# Mutating a minibinder against a YgjP-like metallopeptidase domain protein

The target is a YgjP-like metallopeptidase domain-containing protein from Candidatus Saganbacteria bacterium CG08_land_8_20_14_0_20_45_16.

Target sequence: MFFGSHLNLLPCGGEHYSSYFKTPLLRMTRKQAKQLIPQRVEHYAKLYNINYNKIKITSAKKRWGSCSARGNLNFSWRLVLTPPEIIDYVVIHELCHVVHHNHSKRFWALVAQICPNYKACRKWLRKSA

Starting minibinder: MSAVEQVRALARRLDRDEDVEESLRRILRIFRRYSEEERREIARRALRGFDNPQLGGILLSVIEQ

A model of the two together, with the target as the first chain:
């Protein structure tokens, strides 16, 4: 039986979001980050034919994510502590940097194509000061 | 301790990656007694002085629960 993967790629994975806060210890949360974030990267990279190099999940505190000139994607494990739509937005943002190095009109056009709700996500992140 | 003081102590644990799951659970429990607007004010006061921009996002996520 074939299942379309796009139907099962909701940000939170379809599990009970409230039960997420009942999981034990920090290592479980980092373990979730190491599984979830790469899954979201692969989902969008495959759909939009974006060829990134590597993914790292780190303990960075200053940025949720980054993209090097070589297409090396880095994400703070703490990203999984944000709402699912914010997780996906940050993933998409860094993937779009594989294609467009700076925040040009072309960069934002690609972000808007993949994440139509990106303006709301940016507003949320600005509020999160 | 006030709600602000309690959330601030828990935010310090989050900043240090100490007992993150338990700290979030405790913050959520505190917030259940407050409206979303009150939670935002508590968080804003509790996070004053922290040099970790991710804490605001983490707390906003819990506030919106």
């Amino acid at each position: 039986m074939f299942f379309g993967s796009h139907l099962n790629l909701l940000p939170c994975g379809g599990e009970h979001y409230s039960s997420y806060f009942k999981t034990p210890l920090l290592r479980m949360t980092r373990k979730q980050a190491k599984q979830l974030i790469p899954q979201r990267v692969e989902h969008y990279a495959k759909l939009y034919n974006i060829n990134y190099n590597k993914i790292k999940i780190t303990s960075a505190k200053k940025r949720w994510g980054s993209c090097s000139a070589r297409g090396n994607l880095n994400f703070s494990w703490r990203l999984v502590l944000t709402p699912p739509e914010i997780i996906d937005y940050v993933v998409i943002h860094e993937l779009c940097h594989v294609v467009h190095h700076n925040h040009s009109k072309r960069f934002w056009a690609l972000v808007a194509q993949i994440c139509p709700n990106y303006k709301a996500c940016r507003k949320w992140l600005r509020k999160s000061a | 301790m006030s709600a602000v003081e309690q959330v601030r102590a828990l935010a310090r644990r989050l900043d240090r990656d100490e007992d993150v799951e338990e700290s979030l659970r405790r913050i959520l429990r505190i917030f259940r007694r407050y409206s979303e607007e009150e939670r935002r004010e508590i968080a804003r006061r509790a996070l004053r002085g922290f040099d970790n921009p991710q804490l605001g996002g983490i707390l906003l996520s819990v506030i919106e629960q």

All structures and binding outcomes described here were computed, and none was measured.

## E21D and E64D

In the model, E21D and E64D together made the binder less sticky toward the target than the starting design. Each mutation shortened an acidic side chain by one carbon. In the binder's second helix, Glu21 had rested against target Leu25, whereas Asp21 met target Arg27. In the fourth helix, Glu64 had lain against target Trp124 and hydrogen-bonded to it, but Asp64 only grazed it. The starting design remained the current lead.

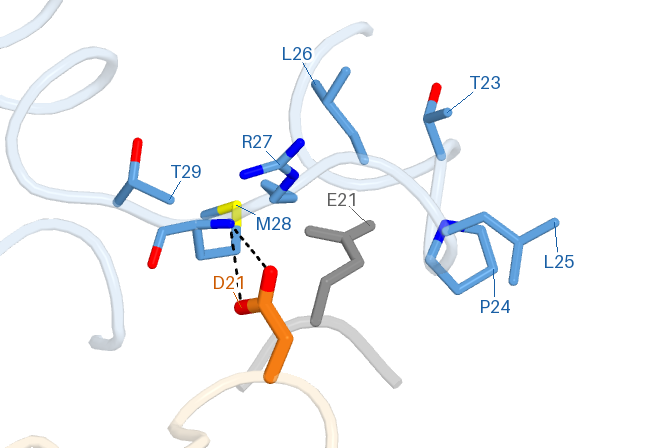
E21D is shown near target Leu25 and Arg27, with the old side chain gray, the new one orange and target residues blue. Only one of the repeated predictions is pictured each time, with dashes for its possible hydrogen bonds; some don't hold up in repeat predictions, and the text doesn't count them.

## E64D

According to the prediction, E64D alone bound far worse than the current lead. The binder again lost its hydrogen bond and most of its contact with target Trp124. Aspartate kept the charge, so the likely shortcoming was reach: glutamate's extra carbon could bring the carboxylate to the indole ring. Glu64 stayed.

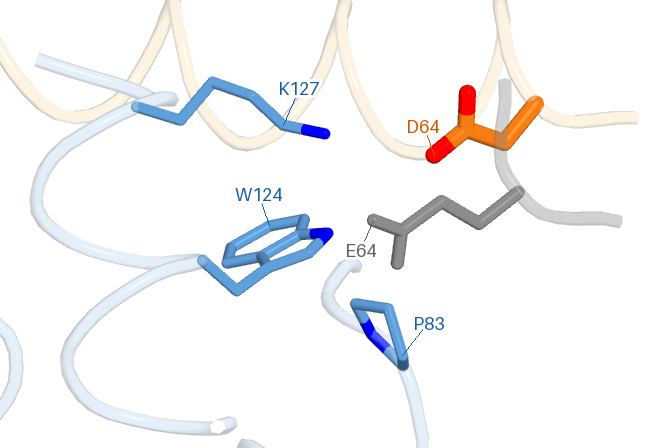
E64D is shown with target Pro83, Trp124 and Lys127.

## N52I and S61I

The candidate carrying N52I and S61I performed far worse in the prediction than the current lead. Binder Asn52, in the loop before the fourth helix, had touched target Lys61, and binder Ser61 had hydrogen-bonded to the backbone of target Leu81. The new complex could not be modelled reliably. Isoleucine's side chain cannot form such a bond, which may have mattered, but the two effects were not separable. Neither mutation was kept.

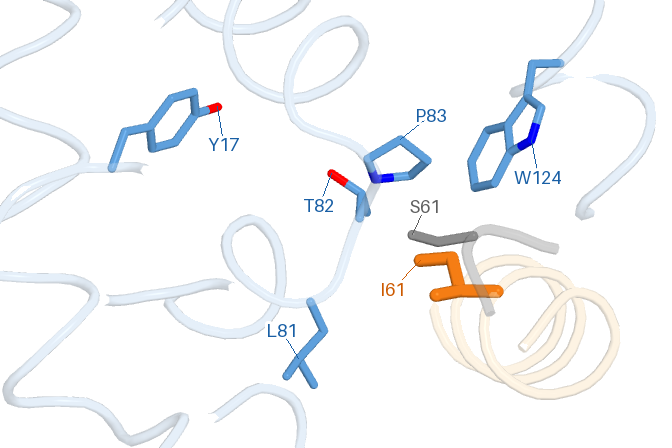
S61I is shown with target Leu81, Thr82, Pro83 and Trp124.

## L24R and G57L

Predicted binding strength with L24R and G57L was far lower than for the current lead. Binder Leu24 had made a hydrophobic contact with target Leu81, while binder Gly57 had shared a backbone hydrogen bond with target Ser128. No dependable binding arrangement emerged. A charge beside Leu81 could have been costly, as could a long branched side chain at position 57, and both were dropped.

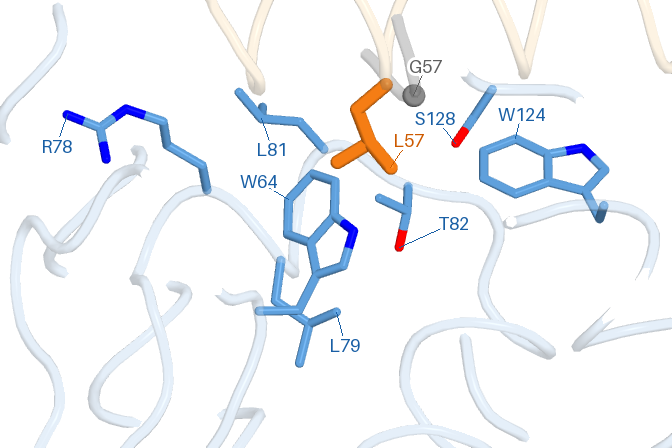
G57L, laid onto the earlier design's pose, is shown among target Trp64, Leu81, Trp124 and Ser128.

## V20M and G56H

Under V20M and G56H, computed binding was much worse. Binder Val20 had nestled against target Leu26 and Trp77, and methionine retained only Trp77. In the fourth helix, His56 pressed against target Ser128, which Gly56 had merely brushed. The added bulk at either site may have fitted poorly, though these contacts hardly explained so large a decline. The current lead was unchanged.

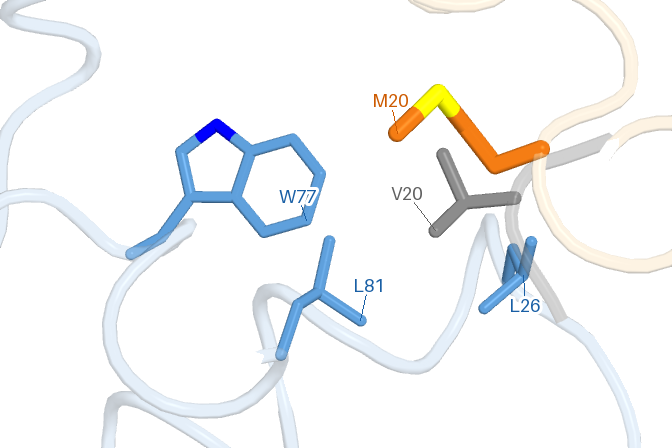
V20M is shown with target Leu26, Trp77 and Leu81.

## E21Q and L60R

In the model, E21Q and L60R made the binder stickier toward the target. Binder Gln21 exchanged the contact with target Leu25 for a hydrogen bond to the backbone of target Met28; an amide can donate such a bond, which a carboxylate cannot. Binder Arg60 preserved leucine's contacts with target Trp124 and Lys127, reached Ala129 and hydrogen-bonded to the Ser128 backbone.

Elsewhere, binder Asp17 gained a hydrogen bond to target Trp77, and binder Arg40 no longer sat close to the like charge of target Lys127. Either mutation could have supplied the benefit, and both entered the current lead.

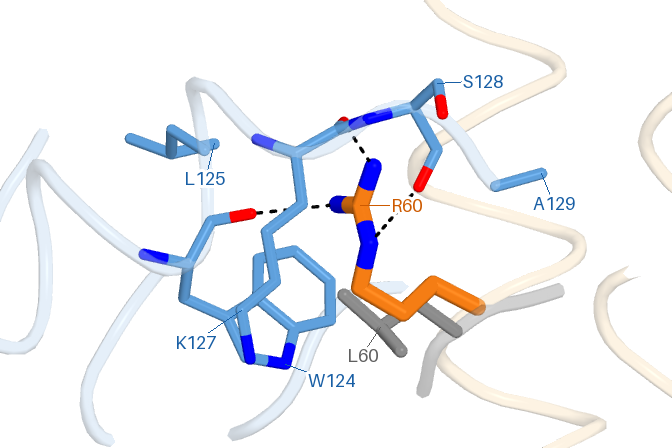
L60R is shown with target Trp124, Lys127, Ser128 and Ala129.

## R60K and E64W

According to the prediction, the R60K and E64W candidate bound worse than the current lead. Binder Lys60 still touched target Trp124 and formed backbone hydrogen bonds to Trp124 and Lys127, but gave up arginine's contacts with Ser128 and Ala129. Binder Trp64 only skimmed target Trp124, so the larger ring brought no stacking to replace glutamate's hydrogen bond. That loss echoed E64D, although lysine may have contributed. Both mutations were discarded.

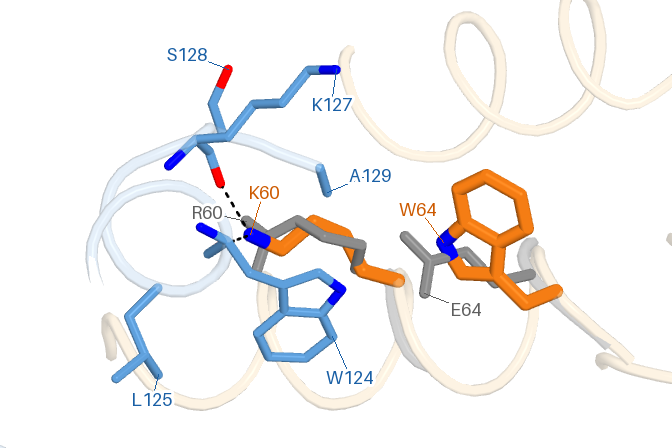
R60K and E64W are shown near target Trp124, Lys127, Ser128 and Ala129.

## R25L

The R25L candidate was predicted to perform worse against the target than the current lead. Arg25, in the binder's second helix, had only lightly touched target Leu26. Leucine might have seemed a natural partner there, but it made no lasting target contact, and binder Asp17 stopped resting against target Trp77. Arginine's length or charge may have helped position this part of the binder, and it was retained.

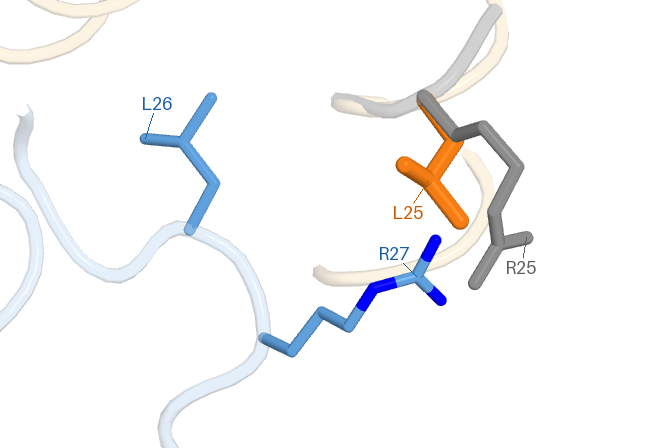
R25L is shown with target Leu26 and Arg27.

## Q21T and E64Q

Modelled binding strength with Q21T and E64Q fell below that of the current lead. Binder Thr21, probably too short, lost the hydrogen bond to the target's Met28 backbone and only brushed that loop. Binder Gln64 had glutamate's length but not its charge, and it lost the hydrogen bond to target Trp124. Either loss could explain the outcome, despite a new contact between binder Leu28 and target Leu26. Neither mutation was carried forward.

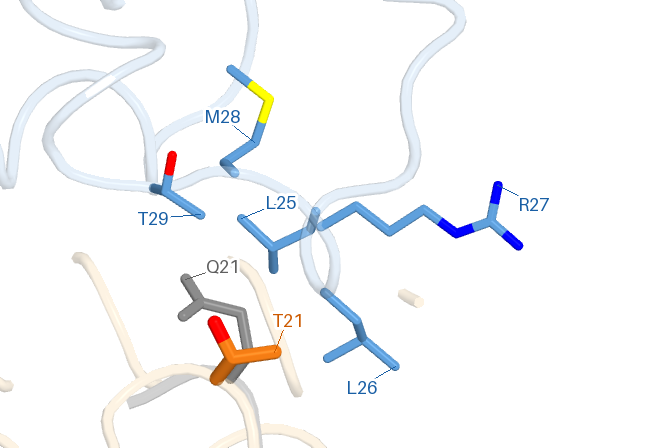
Q21T is shown beside the target loop from Leu25 to Thr29.

## R25P

Under R25P, predicted binding was far worse. Binder Arg25 had made only a glancing contact with target Leu26, yet the candidate could not be placed on the target with any certainty. Proline lacks the backbone NH needed within a helix, so it probably distorted the second helix, which also carried Val20, Gln21 and Leu24. It was rejected.

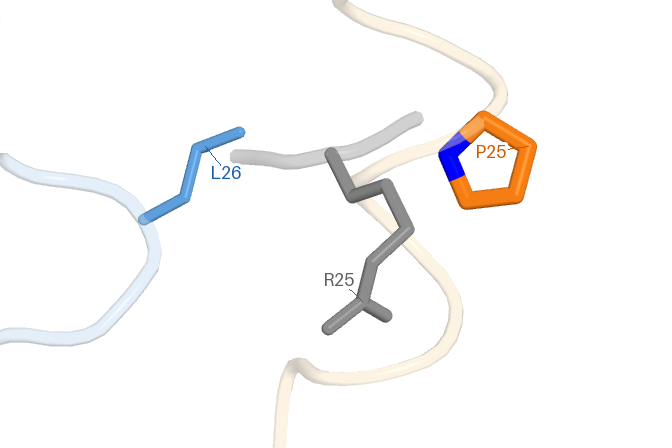
R25P, laid onto the earlier design's pose, is shown with target Leu26.

## R40Y and S61N

In the model, R40Y and S61N rendered the binder stickier toward the target. In the binder's third helix, Tyr40 settled against target Ala129, which arginine had scarcely reached. Binder Asn61 kept the hydrogen bond to the target's Leu81 backbone and added contacts with Thr82, Pro83 and Trp124, apparently filling more space while remaining polar.

Binder Asp15 and Gly56 gained backbone hydrogen bonds to target Arg78 and Ala129, respectively. Binder Glu64 no longer lay against target Trp124 but kept its hydrogen bond. The contributions could not be separated, and this candidate became the current lead.

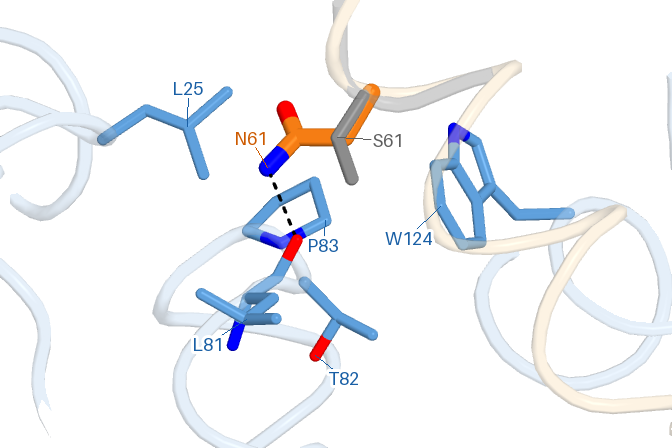
S61N is shown with target Leu81, Thr82, Pro83 and Trp124.

## V20I and L28Q

According to the prediction, the V20I and L28Q candidate bound worse than the current lead. Binder Ile20 touched target Trp77 as valine had, while the polar Gln28 largely gave up leucine's contact with target Leu26. A few contacts appeared elsewhere, but binder Asp17 lost its hold on target Trp77, and binder Asp15 lost its backbone bond to target Arg78. Either mutation might have shifted this region, and neither was kept.

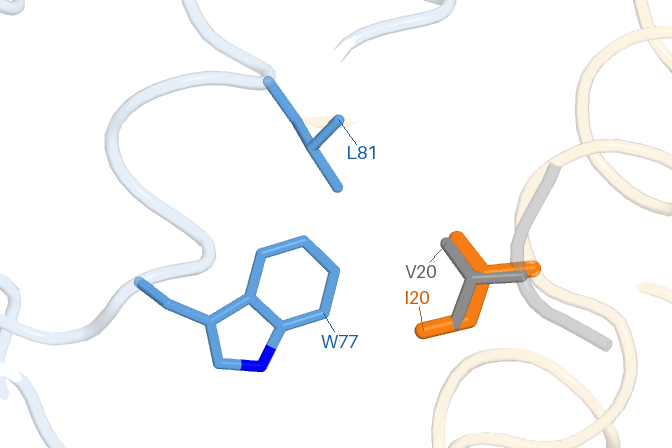
V20I is shown with target Trp77 and Leu81.

## Q54M and I58Y

The Q54M and I58Y candidate performed far worse in the prediction than the current lead. Binder Gln54 had hydrogen-bonded to target Ser76 and Arg78 and to the backbones of Ala60 and Arg63. One helical turn along, Ile58 had fitted against target Arg78 and Leu81. The candidate yielded no trustworthy complex. Methionine could not have reproduced the amide's network, and tyrosine may have been too large, so either could have been responsible. Both were abandoned.

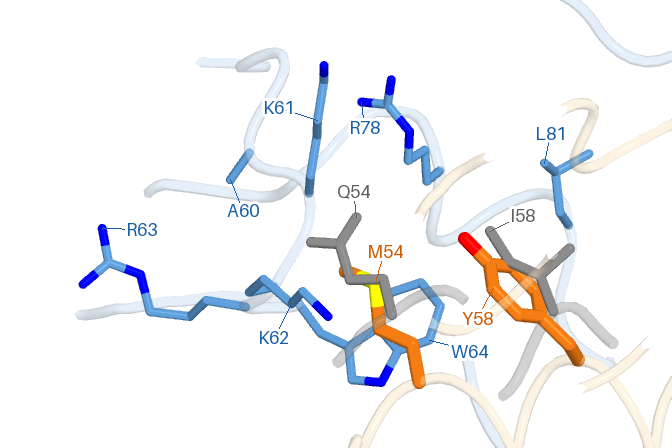
Q54M and I58Y are shown among target Ala60, Arg63, Trp64, Arg78 and Leu81.

## E64P

Predicted binding strength for E64P was far lower than for the current lead. Binder Pro64 had no persistent target contact, and the hydrogen bond to target Trp124 disappeared, as it had with aspartate, tryptophan and glutamine. Binder Leu28 and Gly56 also lost contacts, although Ile58 and Arg60 gained some. Proline may additionally have frayed the end of the fourth helix. Glu64 remained.

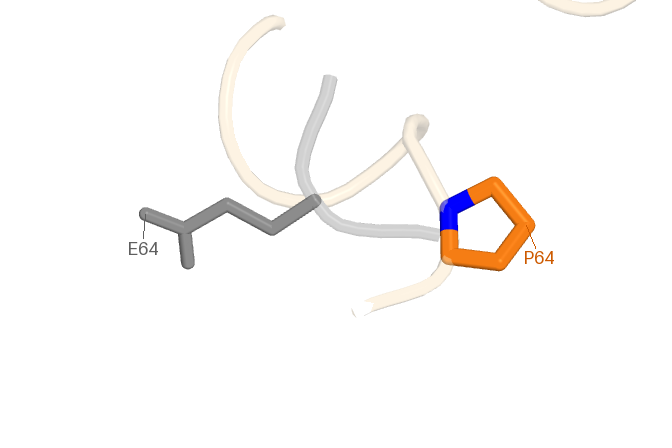
E64P is shown with the old binder laid onto the new pose and no target residue close enough to be drawn.

## R44S

Under R44S, computed binding was essentially unaffected. In the binder's third helix, Ser44 formed a hydrogen bond to the backbone of target Ala129, which arginine had only grazed. Binder Gly56 meanwhile lost its own bond to Ala129, so one interaction may simply have replaced another. The current lead kept Arg44.

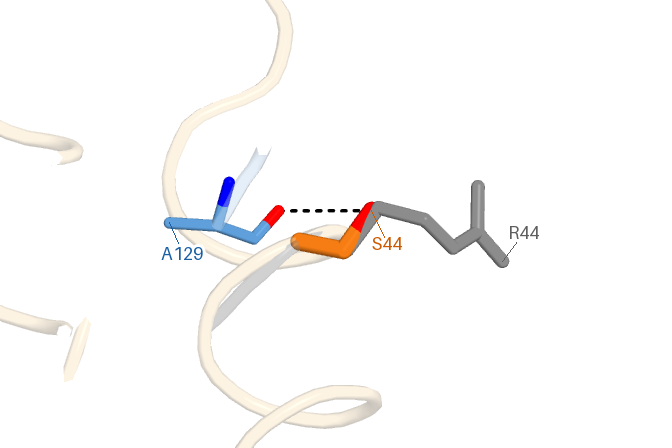
R44S is shown with target Ala129.

## G57P

In the model, G57P made the binder stickier toward the target than the current lead. Binder Gly57 had made only faint contact with target Trp64, Trp124 and Ser128, whereas the proline ring sat against Trp64, Trp124 and Leu125. Binder Ile58 also reached target Trp64, and binder Gln21 reached target Thr29, while Leu28 and Gly56 lost contacts.

The compact ring probably filled a hydrophobic hollow that glycine left empty and leucine may have overfilled. Unlike positions 25 and 64, this site lay near the start of a helix, where proline is more easily accommodated. The mutation was kept.

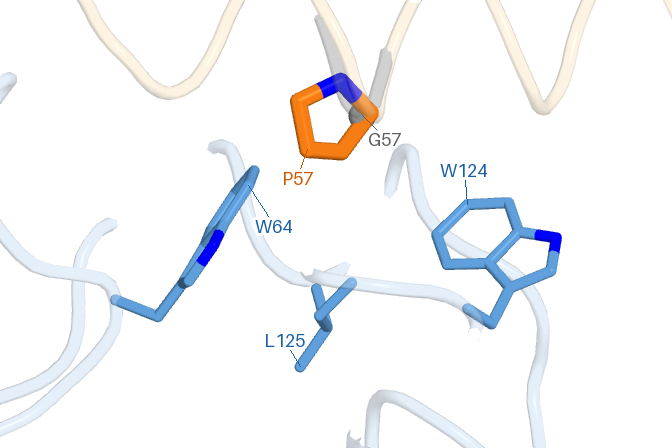
G57P is shown with target Trp64, Trp124 and Leu125.

## The final design

The G57P candidate was the best overall, combining E21Q, R40Y, G57P, L60R and S61N. It was predicted to bind far better than the starting design, with a confidently modelled interface.

Final sequence: MSAVEQVRALARRLDRDEDVQESLRRILRIFRRYSEEERYEIARRALRGFDNPQLGPILRNVIEQ

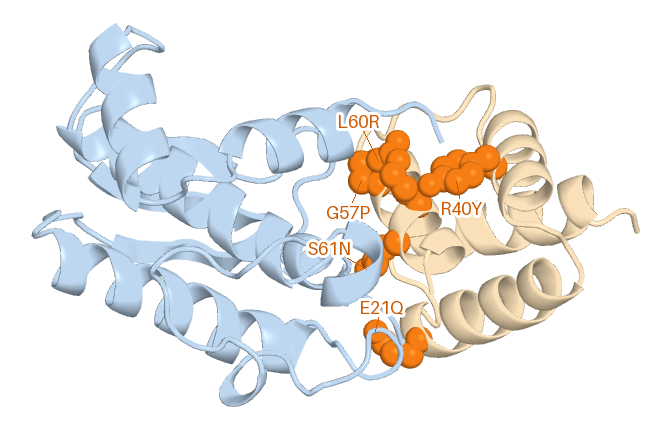
The final complex is shown with the target pale blue, the binder pale orange and the side chains that differ from the start as orange spheres.

## What the predictions favor for this target

The predictions favored an interface centred on the binder's fourth helix. Gln54 supplied an amide for the polar network around target Ser76 and Arg78, while Pro57 and Ile58 offered compact hydrophobic surfaces to the region formed by target Trp64, Leu81, Trp124 and Leu125. Arg60 and Asn61 combined close contact with hydrogen bonds to the target backbone, and Glu64 appeared to need both its length and its charge to engage target Trp124. Of these choices, only Pro57 and Glu64 were supported by single mutations.

Outside that helix, binder Asp15, Asp17 and Asp51 formed salt bridges with target Lys61, Arg78 and Lys62, respectively. Binder Val20 and Leu24 covered target Trp77 and Leu81, Gln21 hydrogen-bonded to the target's Met28 backbone, and Arg25 was preferred to leucine or proline beside target Leu26.

The predictions argued against replacing binder Glu64 or placing proline well inside a helix. More tentatively, because the mutations came in pairs, they disfavored hydrophobic replacements at binder positions 52, 54 and 61, a charge at 24, a polar residue at 28, and bulkier side chains at 20, 56, 57 and 58 than those of the final design.